Q: What surface of the target, a DUF6882 domain-containing protein from Propionibacteriaceae, does this 78-residue minibinder cover?

Target: MSLTFENVLDDALLLFLENWAAFHAWIHEQTGGGSGQVKLDLGMRQVTFLPRLVKRNEVVVPAHLAATVSQDEAIWAWAIPEYSGLPVSTMSARMRAFGDSQHIATFTQPEQPVPSRGTAPGPENFALALGATGCRITGMPVAHLMPLNGRTAVLLLDPAGFYPPTPSREGFLGLIENGRTSGLMQDARRAVQGYAQARGLRYEWGPEFASIRLFFQVGEAQVTFDEKGEPHILI

Starting binder: MFILFRLFRYDEEVETTRDENGKPLEVTAKWNSNPSAFRAFFELFDFLFFRSAKDGDSGENRRERIRRLMRELLALLR

Predicted starting complex, target first:
């Protein structure tokens, strides 16, 4: 019965993708036509989304550093000497505490090799996996990636006034397709159930877990799983 | 490949200010929040996967709109 990193990632994935897309739409709206530059202030623990053309409607968002990722390894912010024990690494420390309580070595080891195969291979996918699990563990709705010292910073954001869209059948079907092709989904059954649980949706498993039905405010969706575990949408 | 990430990726560090020990204080980076990419993604996301609530769409009209959206999305990823 031990929870794994891949389990947490599957649980987090679809909500993460939904919020990621919704946040980009929200930033576009809030800046009055989009952002061209982002400023990270590690001391103030914030990112500022600068409007593309007019210096009006800057959007300031609280931010925490979860990890930095290179081609070869990731280092948790709680393990980076410059940030260890400082407020900017607080969310990464909560991820460590979660890993301690659940006995998940990925969250408790200071450094992680970037996978070359399997789940979340490569630095970009792995950075997203750390962001997605970070959002699930800490409750931060959004992860954001930025360059930092030649590495990729994984930031967890808490945008005031941001709320995810109402779950919809159509939105969910798009999430399944993006999740399926992401390289981040290990167990599709777990990922779909995790999304339903995270959004508070009613759901019903079919016999032998061969299918699942999700009930939205309007309509429903049914997902079937083939013998390889791949999800397929019934219309 | 993760299409969603590629649409909204950061490009490059523009400037990093540092303290006397070389520690980064503030990082500025380009970030692509391209309205065309954003619009194309949400139209494709919404349209491709099940928006038949717009009565009157023919199969040909729908296929042509999907092809257009796919071309726009792919162009933005290049």
């Amino acid at each position: 019965m031990s929870l794994t990193f891949e389990n947490v990632l599957d649980d987090a994935l679809l909500l993460f993708l939904e919020n990621w897309a919704a946040f980009h739409a929200w930033i576009h709206e809030q800046t009055g036509g989009g952002s061209g530059q982002v400023k990270l202030d590690l001391g103030m623990r914030q990112v500022t989304f600068l409007p593309r053309l007019v210096k009006r409607n800057e959007v300031v968002v609280p931010a925490h550093l979860a990890a930095t990722v290179s081609q070869d390894e990731a280092i948790w912010a709680w393990a980076i000497p410059e940030y260890s024990g400082l407020p900017v690494s607080t969310m990464s420390a909560r991820m460590r505490a979660f890993g301690d309580s659940q006995h998940i070595a990925t969250f408790t080891q200071p450094e992680q090799p970037v996978p070359s195969r399997g789940t979340a291979p490569g630095p970009e996918n792995f950075a997203l996996a750390l962001g997605a699990t970070g959002c699930r563990i800490t409750g931060m709705p959004v992860a954001h990636l930025m360059p930092l010292n030649g590495r990729t910073a994984v930031l967890l954001l808490d945008p005031a006034g941001f709320y995810p869209p109402t779950p919809s059948r159509e939105g969910f079907l798009g999430l399944i397709e993006n999740g399926r092709t992401s390289g981040l989904m290990q167990d599709a059954r777990r990922a779909v159930q995790g999304y339903a649980q995270a959004r508070g949706l009613r759901y019903e498993w079919g016999p032998e877990f061969a299918s699942i039905r999700l009930f939205f405010q309007v309509g429903e969706a049914q997902v079937t799983f083939d013998e390889k575990g791949e999800p397929h949408i019934l219309i | 490949m993760f299409i969603l990430f590629r649409l909204f990726r950061y490009d490059e560090e523009v400037e990093t200010t540092r303290d006397e020990n070389g520690k980064p204080l503030e990082v500025t980076a380009k970030w692509n929040s391209n309205p065309s990419a954003f619009r194309a993604f949400f139209e494709l996301f919404d349209f491709l996967f099940f928006r038949s609530a717009k009565d009157g769409d023919s199969g040909e009209n729908r296929r042509e709109r999907i092809r257009r959206l796919m071309r726009e999305l792919l162009a933005l990823l290049r």

A: It covers an exposed strand edge and the helices beside it. The binder's second strand pairs with target V38, L40 and L42, its phenylalanines lie along the target helix bearing W20 to H28, and its loops reach target H144 to N149. All structures and binding outcomes here are computed predictions, not measurements.

Q: The starting binder is our working design. Does the Y10W/F49M design bind the target more tightly?

A: No, it is predicted to bind less tightly. Binder Y10, in a loop, lies against target L145 to P147 and hydrogen-bonds to T152, while binder F49, in the second helix, has no steady partner. The larger tryptophan may fit poorly, but this design cannot be placed reliably, so its contacts are unknown.

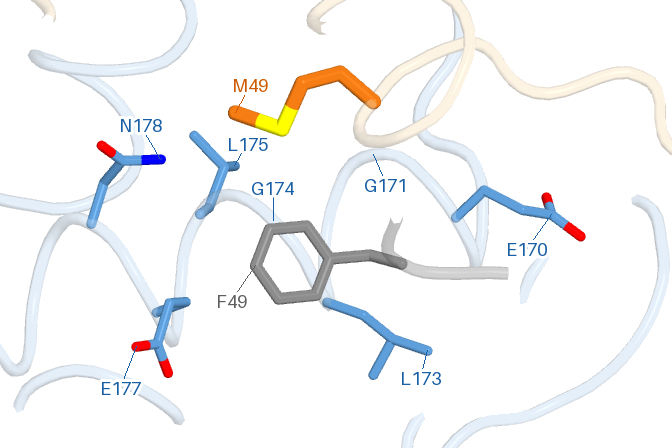
F49M is overlaid on the earlier pose near target E170, G171 and L175, with the old side chain gray, the new one orange and target residues blue. Each close-up shows one of several predicted models, with close polar atoms joined by dashes; the text follows the consensus of the predictions, so the two can differ.

Q: Would the binder bind better or worse after E26L/F41E?

A: Worse, by the prediction, and with no dependable pose. Leucine cannot keep the salt bridge from binder strand residue E26 to target K39, and glutamate puts a charge where binder F41 meets the nonpolar target A21. Either could be responsible.

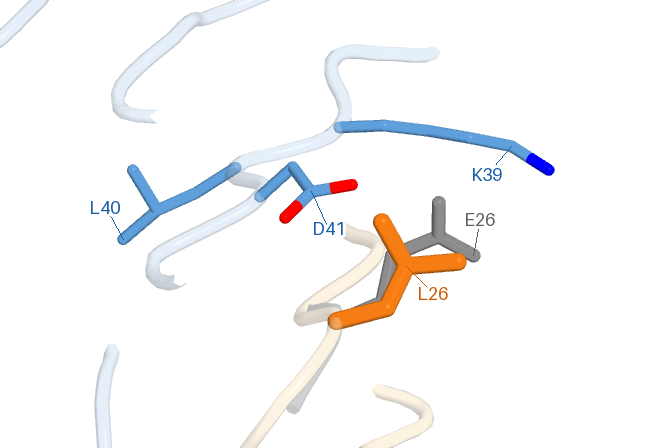
E26L is shown with target K39, L40 and D41.

Q: Does F8Y/V14Q represent an improvement in binding?

A: No, a predicted regression. Both are binder loop positions: F8 rests on target H24, and V14 grazes target Q37. Both replacements add polarity, but the new placement is too uncertain to show what goes amiss.

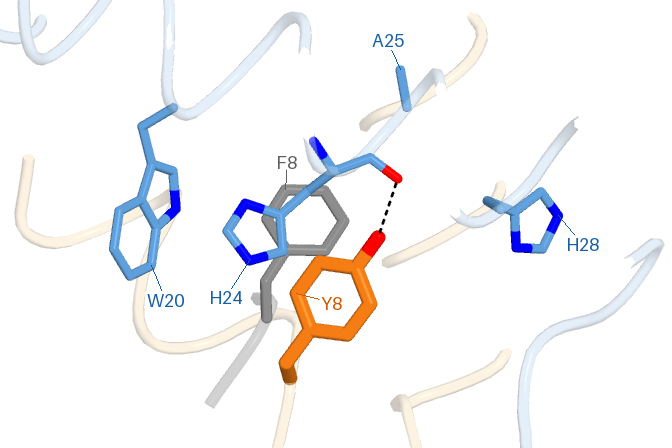
F8Y is shown with target W20, H24, A25 and H28.

Q: Is binding lost with P24Y/P35K/F45L/D46L?

A: Yes, modelled binding declines sharply, and no clear pose emerges. Only binder P24 has steady contacts beforehand, with target L148 and N149; the others sit in the second helix. Proline may shape the loop entering the pairing strand, though four simultaneous edits obscure the cause.

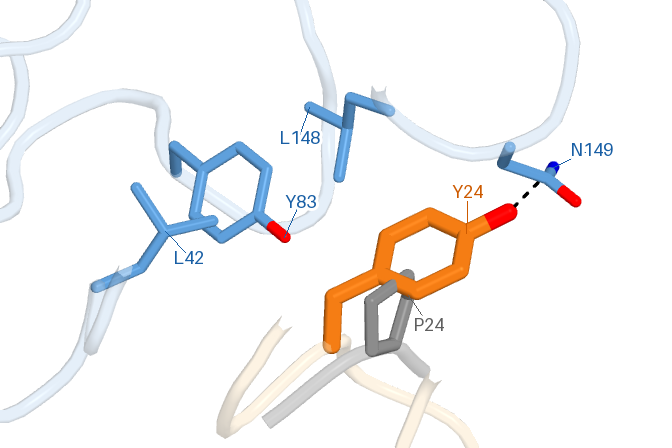
P24Y is shown with target L42, Y83, L148 and N149.

Q: Does M1L/Y10I/E12I/W31L bind more tightly than the working design?

A: No, far less tightly in the prediction, with its placement unresolved. Among these binder loop residues, M1 and E12 only brush the target, whereas Y10 covers target L145 to P147 and W31 nestles among target H24, I27, F49 and H144. Removing both rings plausibly sacrifices much packing.

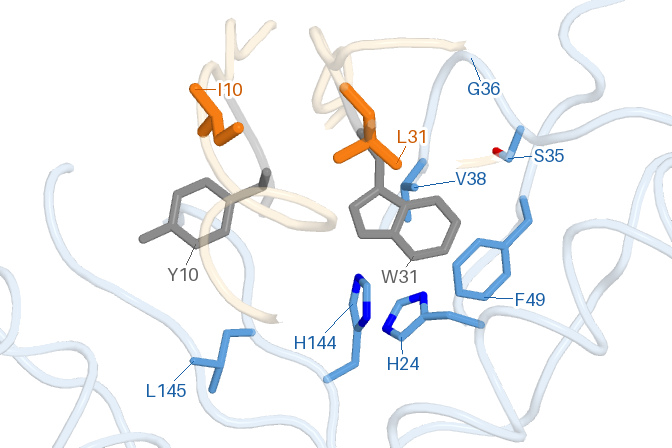
W31L and Y10I are shown with target H24, V38, F49 and H144.

Q: Would binding be better or worse after R18I/F45N?

A: Worse, as computed. Isoleucine cannot make the hydrogen bond from R18, in the binder's first strand, to target N149, and asparagine generally suits helices poorly. Without a trustworthy pose, both explanations are tentative.

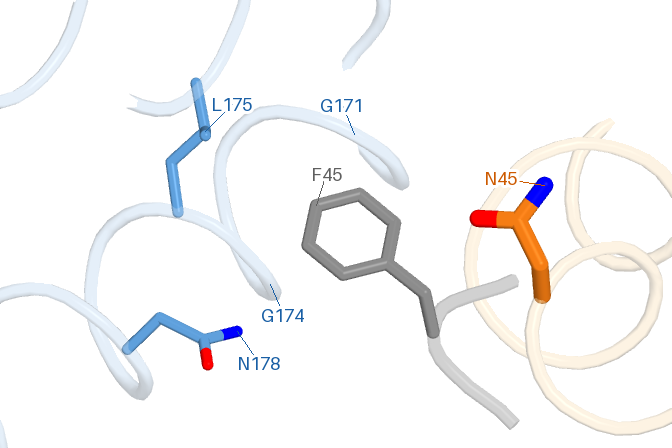
F45N is overlaid on the earlier pose near target G171, G174, L175 and N178.

Q: Is L48A/F49Y an improvement?

A: Yes, a large predicted improvement, and it becomes the working design. Neither of these second-helix positions has a steady contact beforehand. Now binder Y49 hydrogen-bonds to target E18 and lies against P165, S168 and G171, while binder A48 makes a backbone hydrogen bond to target S168. Binder Y10 also gains contacts with target V38 and H144. The new hydroxyl may anchor the helix while the smaller alanine lets it approach, but their shares cannot be separated.

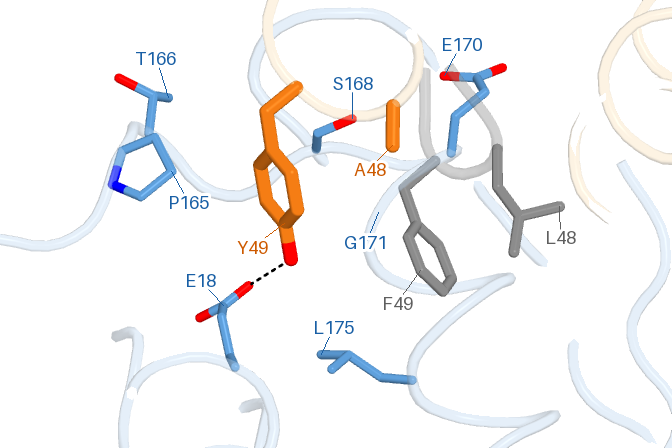
F49Y and L48A are shown near target E18, P165 and S168, with the old binder overlaid on the new pose.

Q: Is binding lost with F2K/Y49I?

A: Yes, expected binding falls steeply, leaving no reliable pose. Binder F2, in the first helix, only skims target N125 and S182. Isoleucine lacks the ring and hydroxyl that binder Y49 offers target E18, making that edit the likelier cause.

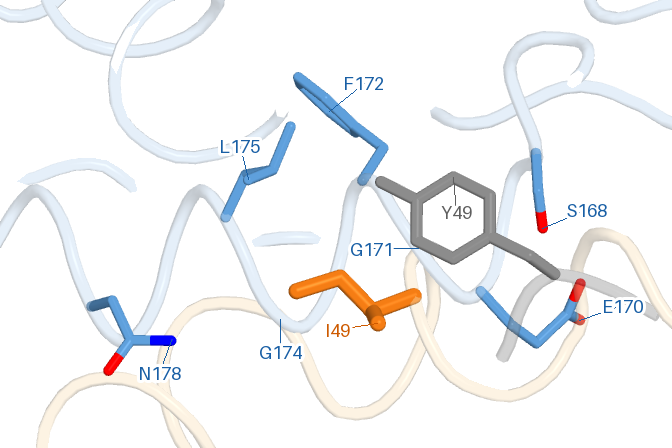
Y49I is overlaid on the earlier pose near target S168, G171 and L175.

Q: Does E13Q/E26M/F45Y/R63H bind more tightly?

A: No, it is predicted to bind about as tightly. Binder M26 lies along target K39 and D41, removing a negative charge near the latter. Binder F45 now covers target A21, A22, A25 and P165, and tyrosine keeps all but A21. In the binder's third helix, H63 retains target L173, trading a hydrogen bond to I233 for contact with I235. Binder position 13 stays unengaged. The changes may be mild or may cancel.

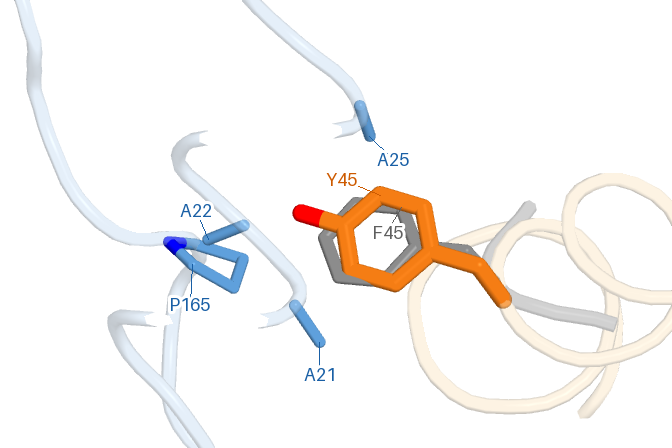
F45Y is shown with target A21, A22, A25 and P165.

Q: Would the binder fare better or worse with F45N/Y49I?

A: Much worse, according to the prediction, and its pose shifts. Binder N45 hydrogen-bonds to target N178 instead of covering the alanine-rich patch, and binder I49 finds no steady partner. One polar contact seems a poor exchange for two well-seated rings.

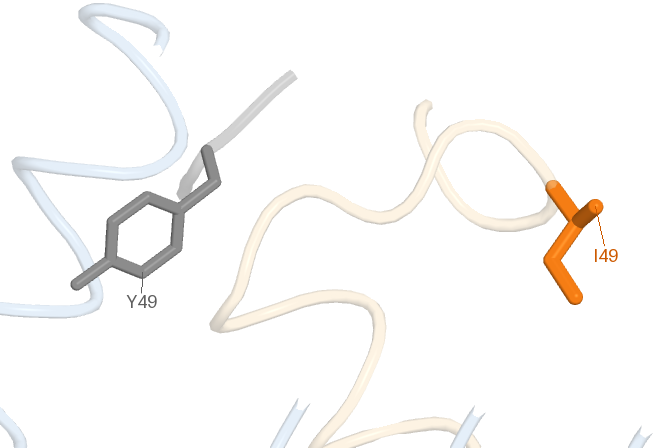
Y49I is shown with the old binder overlaid on the new pose and no target residue close enough to draw.

Q: Does L25F/A29K/F45I/R62N improve binding?

A: No, it is a modelled regression. On the binder's pairing strand, position 25 stays loosely engaged, and K29 keeps the backbone bond to target V38 while adding M146. Binder I45, however, only grazes target A21 and A25, and third-helix N62 replaces a salt bridge to target E170 with a hydrogen bond. Those two losses are the likeliest costs.

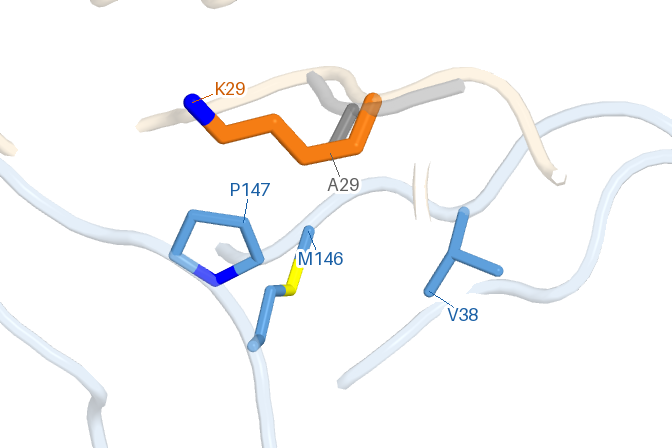
A29K is shown with target V38, M146 and P147.

Q: Is binding lost with F5L/E13M/W31L/R63W?

A: No, it is predicted to be roughly preserved, so the working design stays. Binder L5, in the first helix, keeps target W20, E124 and L128 but loses L145. Binder L31 gives up target H24, F49 and H144 while retaining its backbone bond to G36. Binder M13 is unengaged, and W63 spreads across target R169, L173, I233 and I235, perhaps offsetting the lost packing.

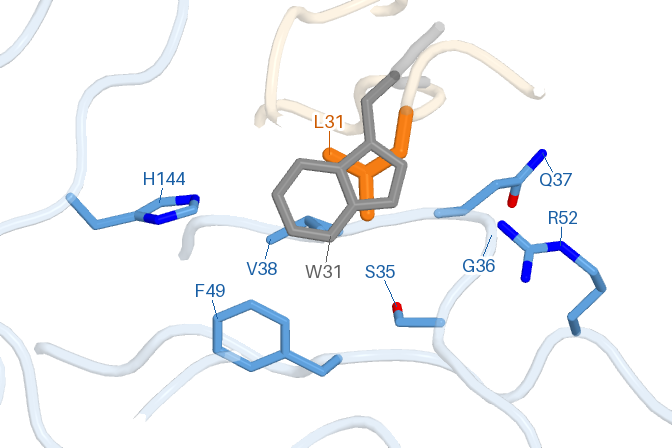
W31L is shown with target S35, G36, V38, F49 and H144.

Q: Does F5L/I66S bind more tightly than the working design?

A: No, computed binding is far weaker. Binder L5 still reaches target W20 and L128, but S66, in the third helix, loses isoleucine's contact with target E170, and binder R63 slips off target L173. Since F5L is tolerated in the previous design, albeit in different company, suspicion falls on the small, polar serine.

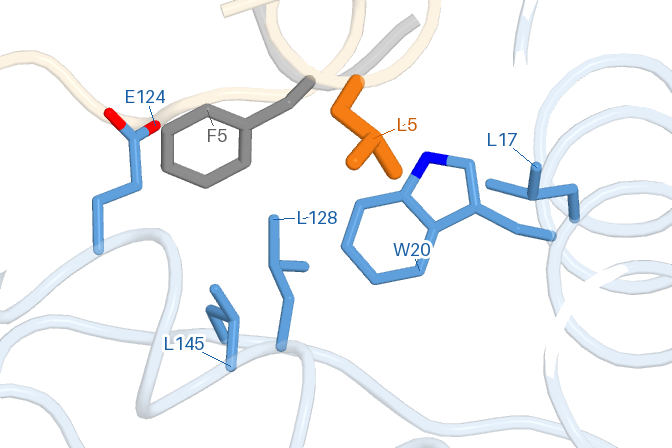
F5L is shown with target L17, W20, E124, L128 and L145.

Q: Would binding be better or worse after P24G/E26Q?

A: Far worse, the prediction says. Binder Q26 turns a like-charge encounter with target D41 into a hydrogen bond, which looks helpful. But binder G24 loses target L148 and N149, and binder R18 also lets go of N149. Replacing rigid proline with flexible glycine probably loosens this loop.

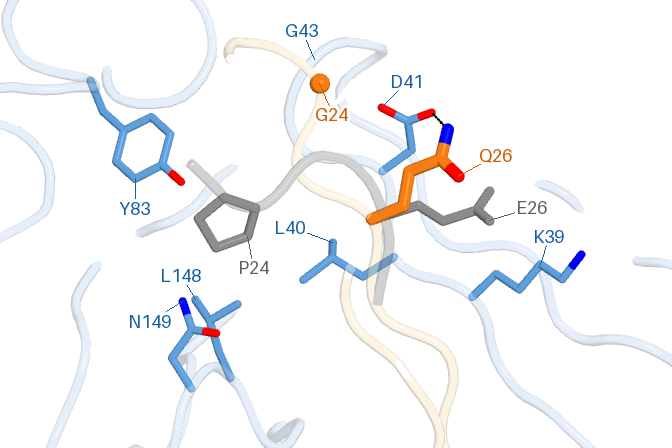
E26Q and P24G are shown with target D41, G43, L148 and N149.

Q: Does E12G/E13T/A29H/A48K represent an improvement?

A: No, a large predicted regression, with a shifted pose. Binder positions 12 and 13 remain unengaged, and H29 keeps alanine's contacts with target V38 and P147. Binder K48 loses the bond to target S168, and binder Y10 leaves target V38 and H144. Added bulk at 29 or 48, or a floppier loop, could explain the movement.

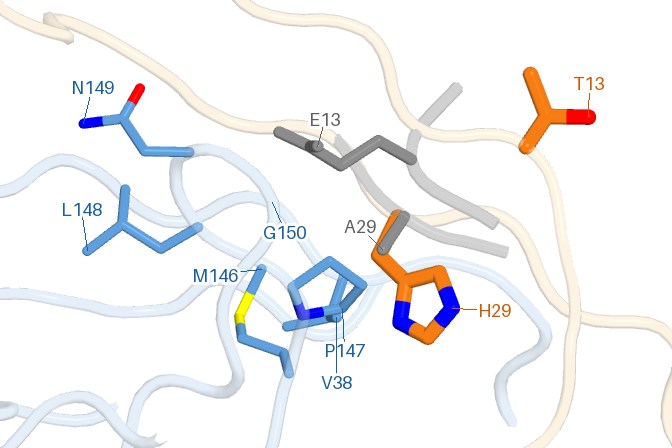
A29H and E13T are shown with target V38, M146, P147 and N149.

Q: Is binding lost with I3E/Y10E/R62K/I66D?

A: Yes, modelled binding drops greatly and the binder moves. Its E10 still hydrogen-bonds to target H144 but no longer covers M146 and P147. Binder K62 scarcely reaches target E170, and binder E3 and D66 have no steady contacts. Aspartate at 66 may also be repelled by the acidic E170, where isoleucine can simply pack.

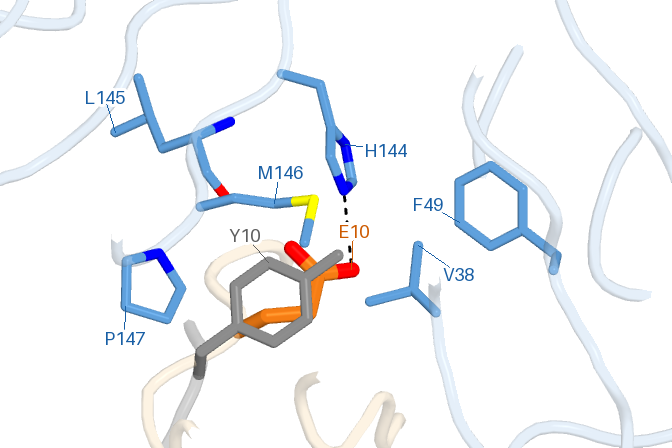
Y10E is shown with target V38, H144, M146 and P147.

Q: Does V14P/N32R/S52G/R63A bind more tightly?

A: Yes, it is predicted to bind more tightly, and it becomes the working design. In the binder's loops, P14 gains contact with target P147 and R32 brushes target S35; binder F41 also gains target A25. Yet binder G52, in the second helix, loses a hydrogen bond to target E170, and A63 loses one to target I233. Proline may steady its loop, but these mixed contacts do not fully explain the gain.

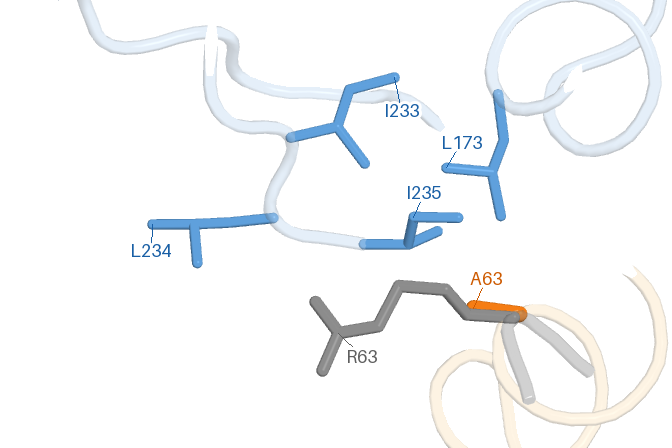
R63A is shown with target L173, I233, L234 and I235.

Q: Would the binder bind better or worse after F2M/R9E?

A: Neither; predicted binding is similar, and the edits are not kept. Binder position 2 remains marginal, while loop residue E9 loses arginine's salt bridge to target E124. That bridge may matter little, or new contacts, such as binder F38 with target H28, may compensate.

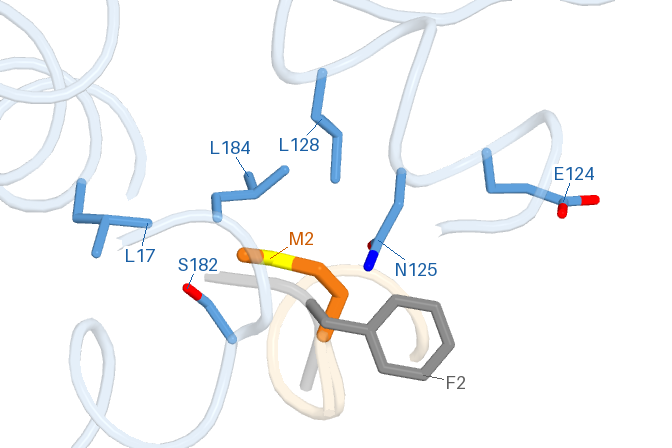
F2M is shown with target N125, L128 and S182.

Q: Which design is best overall?

A: The one carrying V14P/N32R/L48A/F49Y/S52G/R63A. It has a confidently modelled interface and is predicted to bind far better than the start.

Final binder: MFILFRLFRYDEEPETTRDENGKPLEVTAKWRSNPSAFRAFFELFDFAYFRGAKDGDSGENRAERIRRLMRELLALLR

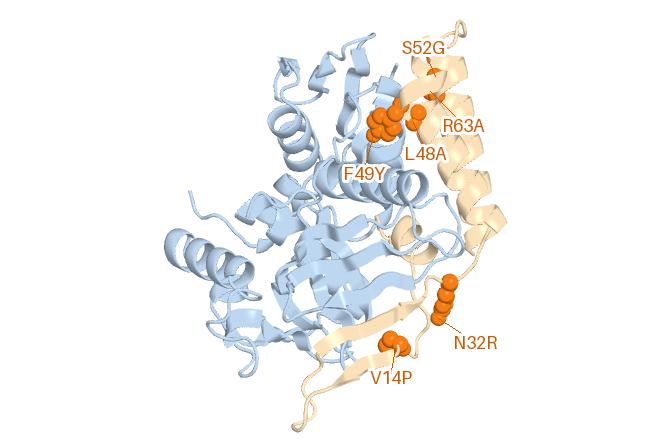
The whole final complex shows the target in pale blue and the binder in pale orange, with side chains that differ from the start as orange spheres.

Q: What does this target want from a binder?

A: The predictions favor a paired strand flanked by broad side-chain packing, though edits always come in groups, so individual roles are inferred. Binder positions 25, 27, 29 and 31 supply backbone hydrogen bonds to the target's strand edge, with proline at 24 leading in. Tyrosine at binder 10 offers both packing and a hydrogen bond around target H144 to P147, and proline at 14 adds contact there.

In the binder's second helix, they favor an aromatic ring at 45 over the target's alanines, a small residue at 48, and tyrosine at 49 reaching target E18. In the third, they favor arginine at 62 and a hydrophobic side chain at 66, facing target E170 and L173. Binder position 63 is permissive, and the rings at 5 and 31 can give way to leucine in at least one combination.

The changes to avoid, judging by the predictions, are removing the binder's rings at 10, 45 or 49, replacing its proline at 24, crowding 29 or 48, and putting a small polar or acidic residue at 66.